Designing a nanobody against a nucleotidyl transferase domain protein

This site asks a binder to cover exposed aromatic and aliphatic side chains while also accommodating the charges and backbone polar groups of the strands beside them. The target is a polymerase nucleotidyl transferase domain-containing protein from Candidatus Marsarchaeota, and the binder is a 119-residue nanobody. All structures and binding outcomes here are computer predictions, not measurements.

Target sequence: MEPLRTLKTLKAWRSLVDTIKTELKEHFEEMYVYGSVLTGRLTGSSDIDVILVCTNCNVTQAKIMAYQIIEKKIGYENSLLFDITVIKYENKHKPPYLWLLKGAQRIF

Starting nanobody: DVQLVESGGGLVQAGGSLRLSCAASGFTSSSGLAYWGRQAPGKGREWVSGIDLNLGPTYYADSVKGRFTISRDNAKNTLYLQMNNLKPEDTALYYCARLVLGQGQREYWGQGTQVTVSS

Structure prediction before any mutation:
């Protein structure tokens, strides 16, 4: 993957997120984007940091499912730009995730 | 490779001040949260203060608001906790930590520095 193509794709992160969010919403309560895509301070090693919130799920299995959905919707190469973190609903209400999510953009 | 090293702890009289430092090295991601926690003897760990590495906002537990100030020096890759008007209940092992996105391991902890506040 060329570094210039990677940065161009990262600048268009909202389009990628818009493409994947509808199916993700069927499986997760909330979705947030965090990190350098929000600030615009992007490098070739940057990614699209996504935090997904679930209730009564297995976090490991939910993360695998999220990556499968992303790959299906935007292709394997684009899916590699995503870093998925899944947390349970109770963990969004206490530090450290309570504090982290105040700096995130809520998608749904 | 990843290392978080605290310093600046010690014995201080109630009402006094201390400044804790946490030198960080070996992190490849700058995304996430840096924070201070503490653990008093026989008690669970408590979150004290955090700073968002991406956007810069600071956060505090209610018990320390107005007395403690978190800050960072990006050039030195160092996190600070200025603790003023210390109380005996602030006595604890203080540790710095990172919540890091974009890496497989999300949480990193230092070994801690002891703060003891005498009455």
């Amino acid at each position: 993957m060329e570094p210039l193509r990677t940065l161009k794709t990262l600048k268009a992160w909202r389009s990628l997120v818009d493409t994947i969010k509808t199916e993700l919403k069927e499986h997760f309560e909330e979705m947030y984007v965090y990190g350098s895509v929000l600030t615009g301070r992007l490098t070739g090693s940057s990614d699209i940091d996504v935090i997904l919130v679930c209730t009564n799920c297995n976090v490991t299995q939910a993360k695998i499912m999220a990556y499968q959905i992303i790959e299906k919707k935007i292709g394997y190469e684009n899916s590699l730009l995503f870093d998925i973190t899944v947390i349970k609903y109770e963990n969004k209400h206490k530090p450290p995730y309570l504090w982290l999510l105040k700096g995130a953009q809520r998608i749904f | 490779d990843v290392q978080l090293v605290e310093s600046g702890g010690g014995l201080v009289q109630a009402g006094g001040s201390l400044r804790l430092s946490c030198a960080a090295s070996g992190f490849t991601s700058s995304s996430g949260l840096a924070y201070w926690g503490r653990q008093a003897p026989g008690k669970g760990r408590e979150w004290v203060s955090g700073i968002d590495l991406n956007l810069g906002p600071t956060y505090y537990a209610d018990s320390v608001k107005g007395r403690f100030t978190i800050s960072r020096d990006n050039a030195k890759n160092t996190l600070y906790l200025q603790m003023n008007n210390l109380k005996p209940e602030d006595t604890a092992l203080y540790y710095c930590a990172r919540l890091v996105l974009g890496q497989g391991q999300r949480e990193y902890w230092g070994q801690g520095t002891q703060v003891t506040v005498s009455s």

Residues are numbered sequentially along each chain, not by an antibody scheme. Every mutation is in the nanobody, and each mutant is made from and compared with the current lead, initially the starting design.

1. Problem: Leu33 in CDR1 rests on target Pro96 and Trp99. What does Leu33 to Ile do? Solution: Predicted affinity is higher, and this mutant becomes the current lead. Ile33 keeps those partners and adds target Leu100, while binder Tyr35 gains target Trp99, although binder Trp47 and Asn54 give up contacts. Branching nearer the backbone probably fits this hydrophobic patch better.

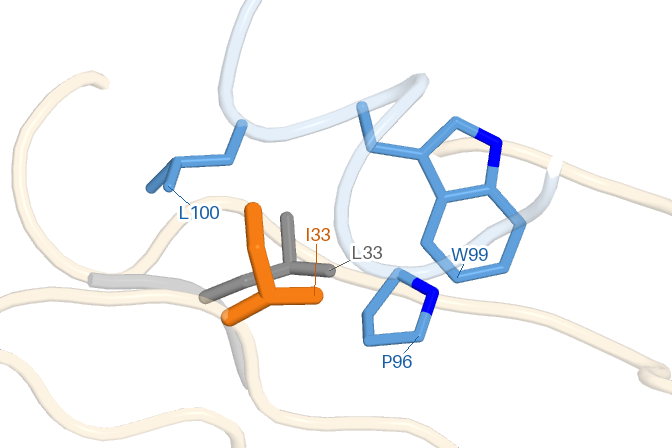
Leu33 to Ile beside target Pro96, Trp99 and Leu100, with the old side chain gray, the new one orange and target residues blue. These views use one predicted model apiece and draw its polar contacts as dashes; the text follows the consensus of the predictions, so the two can differ.

2. Problem: Asp52 in CDR2 lies against target Tyr34 and hydrogen-bonds to it; Glu107 in CDR3 grazes target Tyr97. What follows from Asp52 to Val with Glu107 to Met? Solution: The pair is predicted to be very damaging. No reliable binding arrangement emerges. Valine cannot supply the side-chain hydrogen bond, a plausible cause, but neither mutation is tested alone.

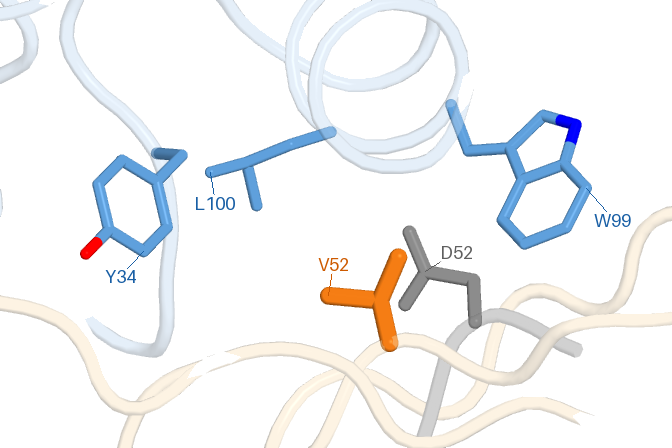
Asp52 to Val, with target Tyr34, Trp99 and Leu100.

3. Problem: Ile33 covers target Pro96, Trp99 and Leu100. Arg106 in CDR3 forms a salt bridge with target Asp83 and hydrogen bonds to Thr85 and the Ile84 backbone, close to the target's positive Lys63. How does Ile33 to Phe with Arg106 to Ala fare? Solution: The combination is predicted to be tolerated, without gain, and is not kept. Phe33 covers the same patch, while Ala106 makes no lasting contact. The backbone of binder Gly102 and Gln103 now bonds to target Lys63, Thr85 and Asp83, perhaps offsetting the missing arginine and some lost CDR2 packing.

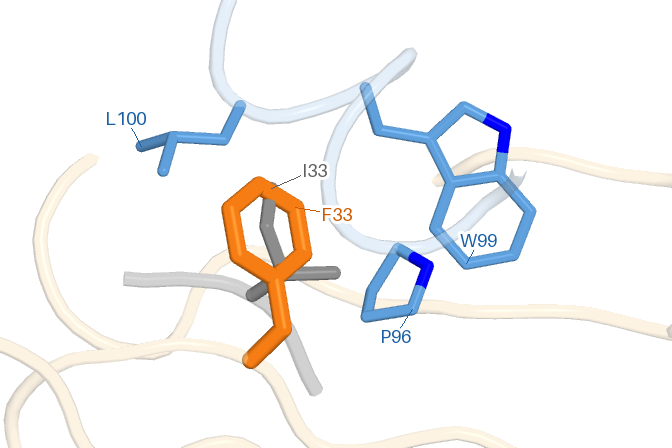
Ile33 to Phe, with target Pro96, Trp99 and Leu100.

4. Problem: Ser31 in CDR1 only brushes target Tyr34, Gly35 and Asp49. What is the effect of Ser31 to Asp? Solution: Predicted affinity is about the same, so the current lead stays. Asp31 leans on target Tyr34, and binder Asn54 gains a hydrogen bond to the target Gly35 backbone. Repulsion from nearby target Asp47 and Asp49 may cancel these gains.

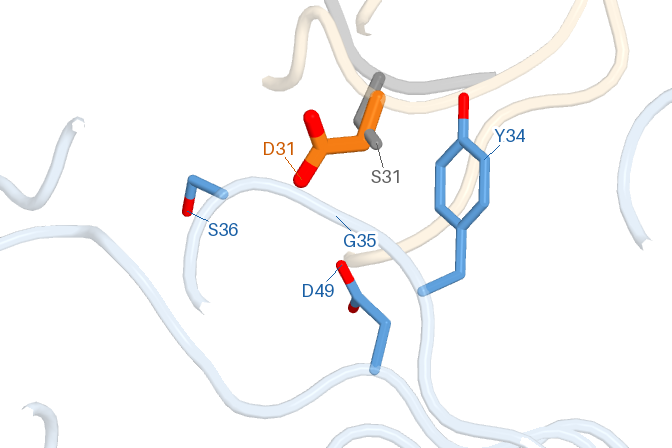
Ser31 to Asp, with target Tyr34, Gly35, Ser36 and Asp49.

5. Problem: Gly50 in CDR2 has only glancing contact with target Trp99. What happens with Gly50 to Ser? Solution: The mutant is predicted to bind worse and is dropped. The nanobody docks differently, with Ser50 against target His93 and hydrogen-bonded to its backbone. The shift suggests that the earlier arrangement has little room for a side chain here.

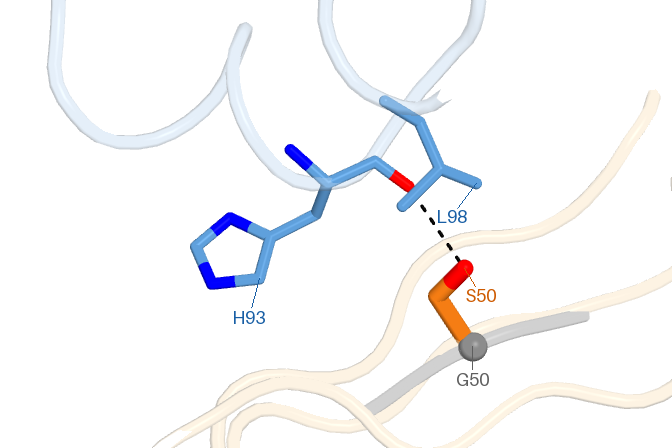
Gly50 to Ser near target His93 and Leu98, with the old binder laid onto the new pose.

6. Problem: Ile33 sits on target Pro96, Trp99 and Leu100, and Asp52 bonds to target Tyr34. What comes of Ile33 to Gly with Asp52 to Tyr? Solution: Predicted affinity is far lower. With no dependable complex to inspect, the cause is uncertain: glycine removes a hydrophobic side chain, and tyrosine may be too large to replace aspartate.

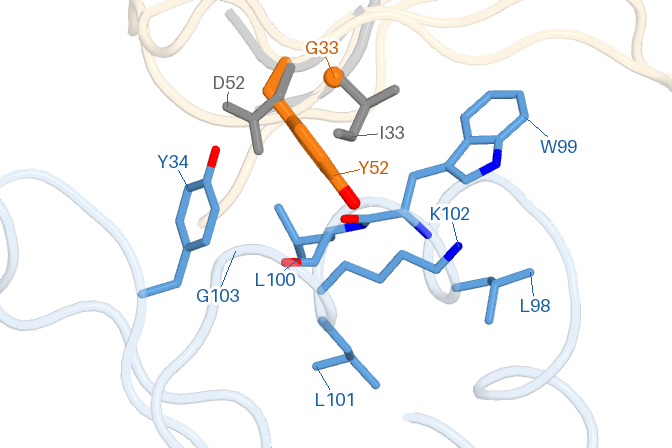
Asp52 to Tyr and Ile33 to Gly, laid onto the earlier pose near target Tyr34, Trp99 and Leu100.

7. Problem: Ile33 and Tyr35 in CDR1 share target Pro96 and Trp99, while Leu101 in CDR3 meets target Tyr34, Asp49 and Leu100. How do Ile33 to Val, Tyr35 to Met and Leu101 to Arg perform together? Solution: They are predicted to weaken binding greatly. The nanobody cannot be placed with confidence. Reduced CDR1 packing and a charge introduced beside hydrophobic residues could each contribute.

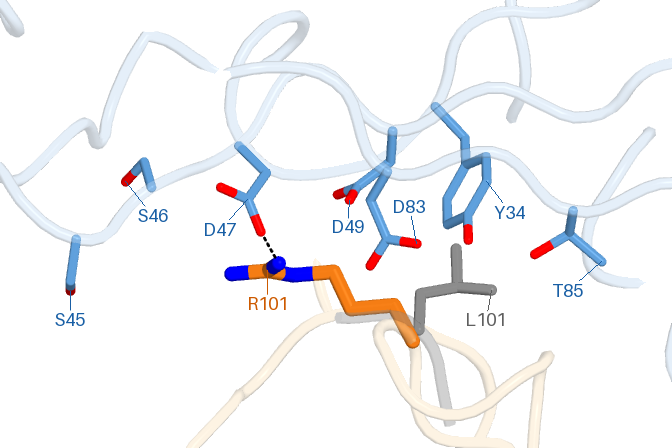
Leu101 to Arg, with target Tyr34, Asp47, Asp49 and Asp83.

8. Problem: Tyr35 contacts target Pro96 and Trp99, and Asn54 in CDR2 contacts target Tyr34. What do Tyr35 to Ile and Asn54 to Leu do? Solution: The modelled interface deteriorates sharply. Ile35 retains target Pro96 but loses Trp99, and Leu54 moves to target Gly35 and Ser36. Binder Ile33, Leu101 and Arg106 also shed contacts. Losing the aromatic ring may loosen the hydrophobic cluster, though Leu54 could share the blame.

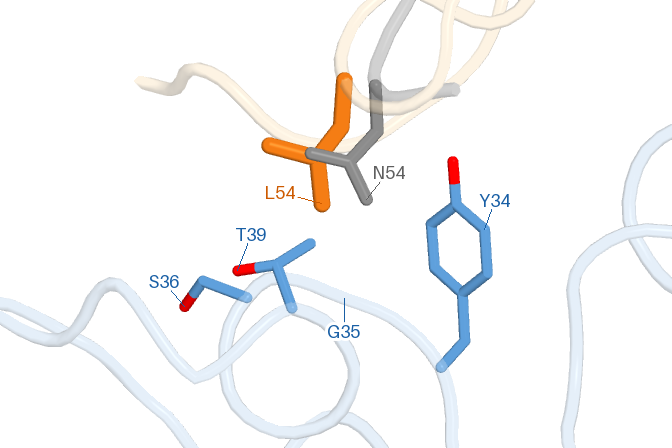
Asn54 to Leu, with target Tyr34, Gly35, Ser36 and Thr39.

9. Problem: Ser31 skims target Tyr34, Ile33 covers the target Trp99 patch, and Leu99 in CDR3 nestles against target Pro96, Tyr97 and Leu100. What results from Ser31 to Arg, Ile33 to Thr and Leu99 to Tyr? Solution: This mutant is predicted to bind far worse. No trustworthy pose is found. Hydroxyl groups at positions 33 and 99 may suit the nonpolar surface poorly, but their effects cannot be separated from that of Arg31.

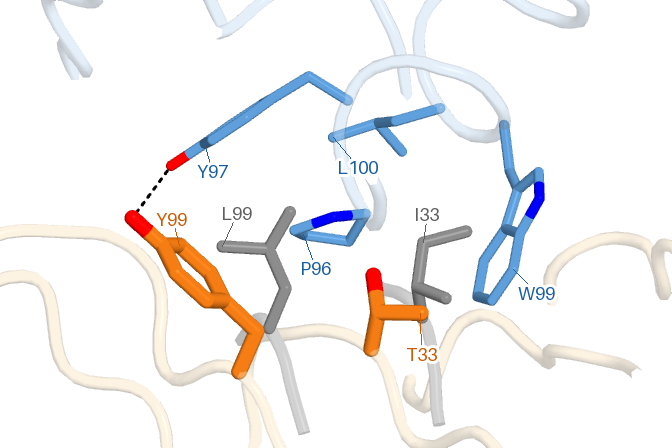
Leu99 to Tyr and Ile33 to Thr, with target Pro96, Tyr97, Trp99 and Leu100.

10. Problem: Leu55 in CDR2 touches target Gly103, and Gln103 in CDR3 scarcely reaches target Asp83. What follows from Leu55 to Phe with Gln103 to Arg? Solution: The modelled interface improves, and both mutations enter the current lead. Phe55 spreads across target Tyr34, Gly35, Leu38, Thr39 and Gly103. Arg103 lies against target Tyr67, hydrogen-bonds to the Phe82 backbone, and holds Asp83 through a salt bridge and its own backbone. Binder Gly102 and Gln105 gain hydrogen bonds, while binder Tyr59, Leu99 and Leu101 lose some packing. Broader coverage, charge pairing or both may explain the gain.

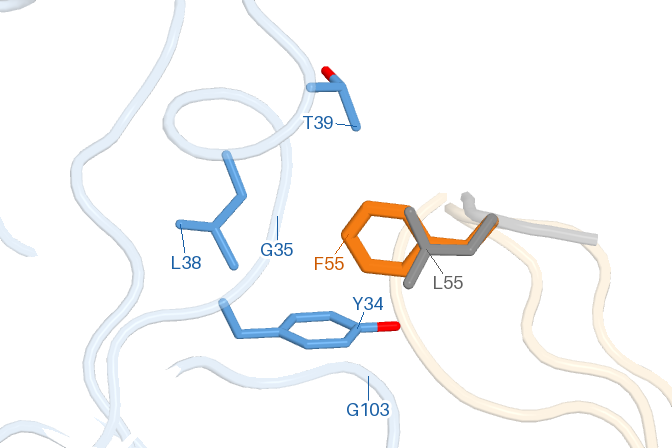
Leu55 to Phe, with target Tyr34, Gly35, Leu38, Thr39 and Gly103.

11. Problem: Gly50 grazes target Trp99, Leu101 spans target Tyr34 and Leu100, and Glu107 now hydrogen-bonds to target Tyr97. How do Gly50 to Leu, Leu101 to Thr and Glu107 to Val fare? Solution: The set is predicted to be severely damaging. It yields no convincing complex. Crowding at position 50 would fit the serine result, although the other mutations also shorten a hydrophobic side chain and remove a hydrogen-bond acceptor.

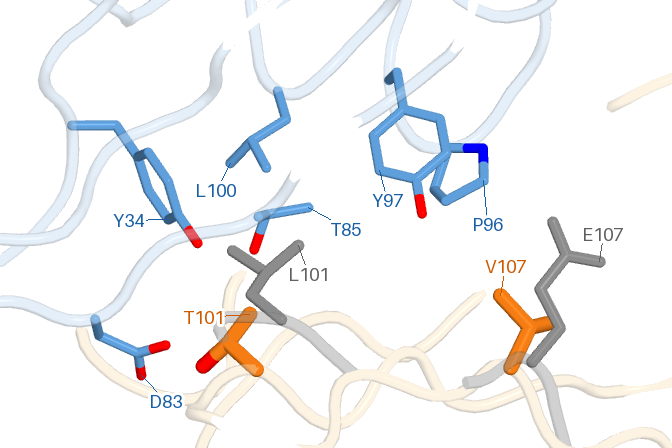
Leu101 to Thr and Glu107 to Val, with target Tyr34, Pro96, Tyr97 and Leu100.

12. Problem: Ser31 brushes target Tyr34, Ile33 covers target Pro96, Trp99 and Leu100, and Phe55 fills the surface around target Leu38 and Thr39. What happens with Ser31 to Ile, Ile33 to Phe and Phe55 to Leu? Solution: Predicted affinity is much lower. Ile31 finds no stable partner, Phe33 misses target Pro96, and Leu55 falls short of target Leu38 and Thr39. Binder Tyr35 and framework Trp47 both lose target Trp99. Since Phe33 and Leu55 are tolerated together in mutant 3, their cost probably depends on context.

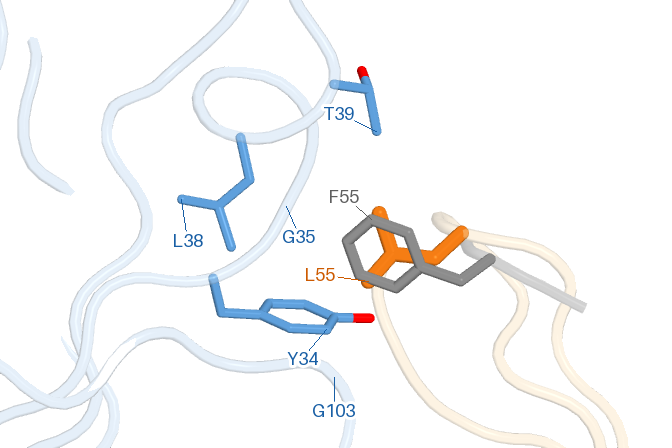
Phe55 to Leu, with target Tyr34, Gly35, Leu38, Thr39 and Gly103.

13. Problem: In CDR3, Leu101 meets target Tyr34 and Leu100, Arg103 pairs with target Asp83, and Gln105 rests on target Thr85 while bonding to Lys63 and the Val86 backbone. What do Leu101 to Ile, Arg103 to Leu and Gln105 to Trp do? Solution: Together they are predicted to weaken binding greatly. Ile101 keeps the old partners and adds target Asp49, and Trp105 makes broad contact, including target Ile51, Asp83 and Tyr97. However, Leu103 hardly reaches target Asp83, and the bonds to target Lys63 disappear. Extra packing apparently cannot replace the polar network.

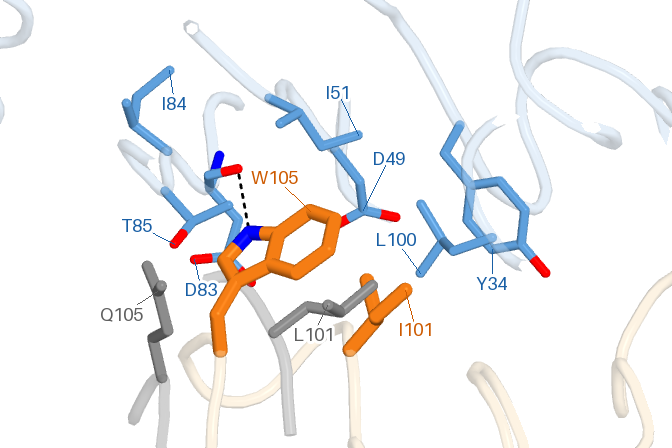
Gln105 to Trp and Leu101 to Ile, with target Tyr34, Asp49, Ile51, Asp83 and Thr85.

14. Problem: Ser31 skims target Tyr34, Asn54 touches and hydrogen-bonds to that same tyrosine, and Pro57 in CDR2 has no consistent partner. What comes of Ser31 to Thr, Asn54 to Val and Pro57 to Thr? Solution: The mutant is predicted to bind better and becomes the current lead. Val54 lies against target Tyr34 and Gly35, the latter released by binder Phe55. Thr31 stays marginal and Thr57 unengaged, but the binder Gly32 backbone gains a hydrogen bond to target Tyr34. The loops may settle better around that ring, though no single mutation can be credited.

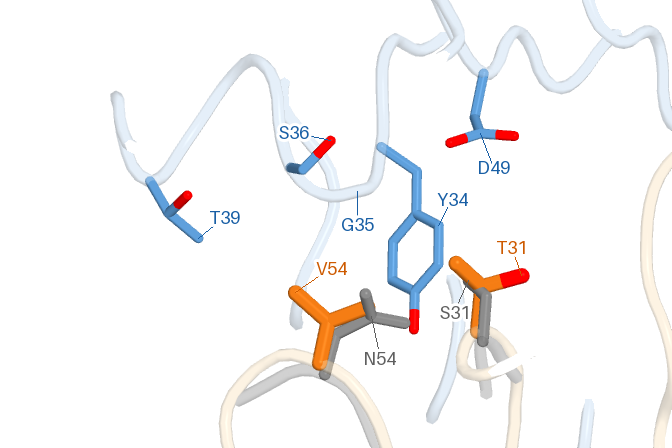
Asn54 to Val and Ser31 to Thr, with target Tyr34, Gly35 and Asp49.

15. Problem: Asp52 bonds to target Tyr34, and Leu99 rests on target Pro96 and Tyr97. What is the effect of Asp52 to Phe with Leu99 to Lys? Solution: Predicted affinity is far lower. No credible docking remains. The mutations remove a hydrogen bond and bring a charge to a nonpolar surface, and either might be responsible.

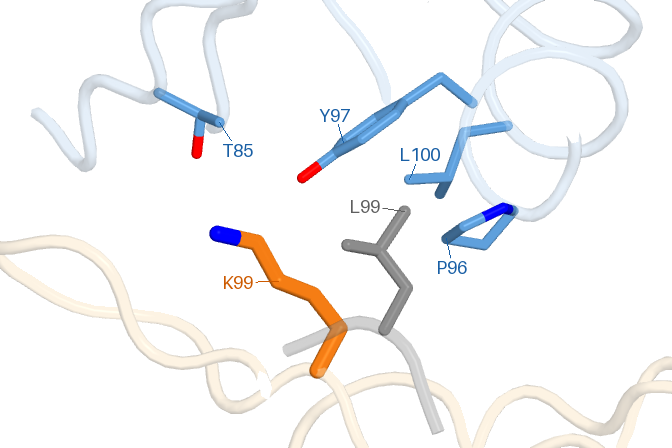
Leu99 to Lys, with target Thr85, Pro96, Tyr97 and Leu100.

16. Problem: Gly50 lightly touches target Trp99, and the backbone of Gly102 in CDR3 bonds to target Lys63 and Thr85. How does Gly50 to Phe with Gly102 to Arg fare? Solution: The pair is predicted to be highly damaging. The binding arrangement is unresolved. Large side chains may not fit where glycine allows a close approach or an unusual backbone turn.

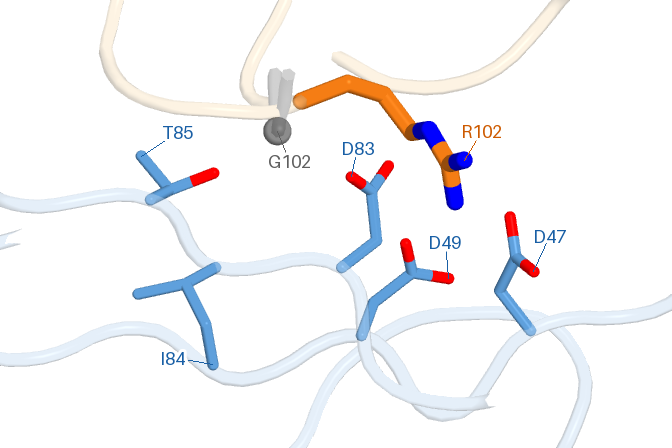
Gly102 to Arg, laid onto the earlier pose near target Asp47, Asp49, Asp83 and Thr85.

17. Problem: Leu99 contacts target Pro96 and Tyr97. What does Leu99 to Trp do alone? Solution: The modelled interface deteriorates severely. Trp99 keeps those partners and adds target Thr85 and Leu100, but binder Gly102 and Arg103 lose their backbone bonds to target Lys63, Thr85 and Asp83. The bulky ring probably displaces CDR3 from its polar anchors.

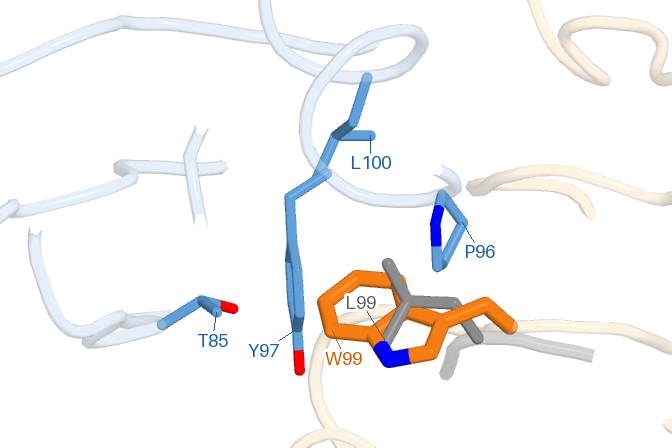
Leu99 to Trp, with target Thr85, Pro96, Tyr97 and Leu100.

The best design is mutant 14, which is predicted to bind far better than the start and has a confidently modelled interface. It carries Ser31 to Thr, Leu33 to Ile, Asn54 to Val, Leu55 to Phe, Pro57 to Thr and Gln103 to Arg.

Final nanobody: DVQLVESGGGLVQAGGSLRLSCAASGFTSSTGIAYWGRQAPGKGREWVSGIDLVFGTTYYADSVKGRFTISRDNAKNTLYLQMNNLKPEDTALYYCARLVLGRGQREYWGQGTQVTVSS

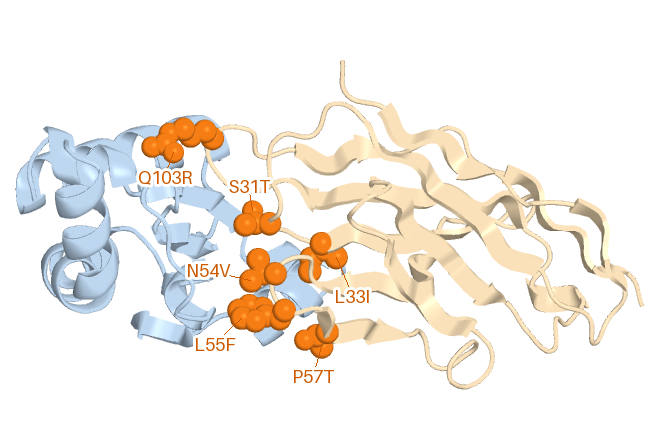
The final complex, with the target pale blue, the binder pale orange and side chains that differ from the start as orange spheres.

The predictions favor closely fitted hydrophobic cover for the target helix running from Pro95 to Leu100. The binder supplies it with branched Ile33, aromatic Tyr35, Trp47 and Tyr59, and medium-sized Leu99 and Leu101. Around target Tyr34, they favor hydrogen bonds from binder Asp52 and the Gly32 backbone, flanked by nonpolar Val54 and aromatic Phe55.

At target Lys63, Asp83 and Thr85, the predictions favor a polar CDR3 with Gly102, Arg103 and Gln105. Backbone bonding appears especially important, since in the final model Arg103 retains its backbone bond but not its salt bridge. The clearest things to avoid are a side chain at binder position 50 and a bulky ring at 99. Replacing Asp52, or putting polar residues at 33, 99 or 101, also accompanies large predicted losses, though only in combined mutants. Added contact is not predicted to help when it costs CDR3 its hydrogen-bond network.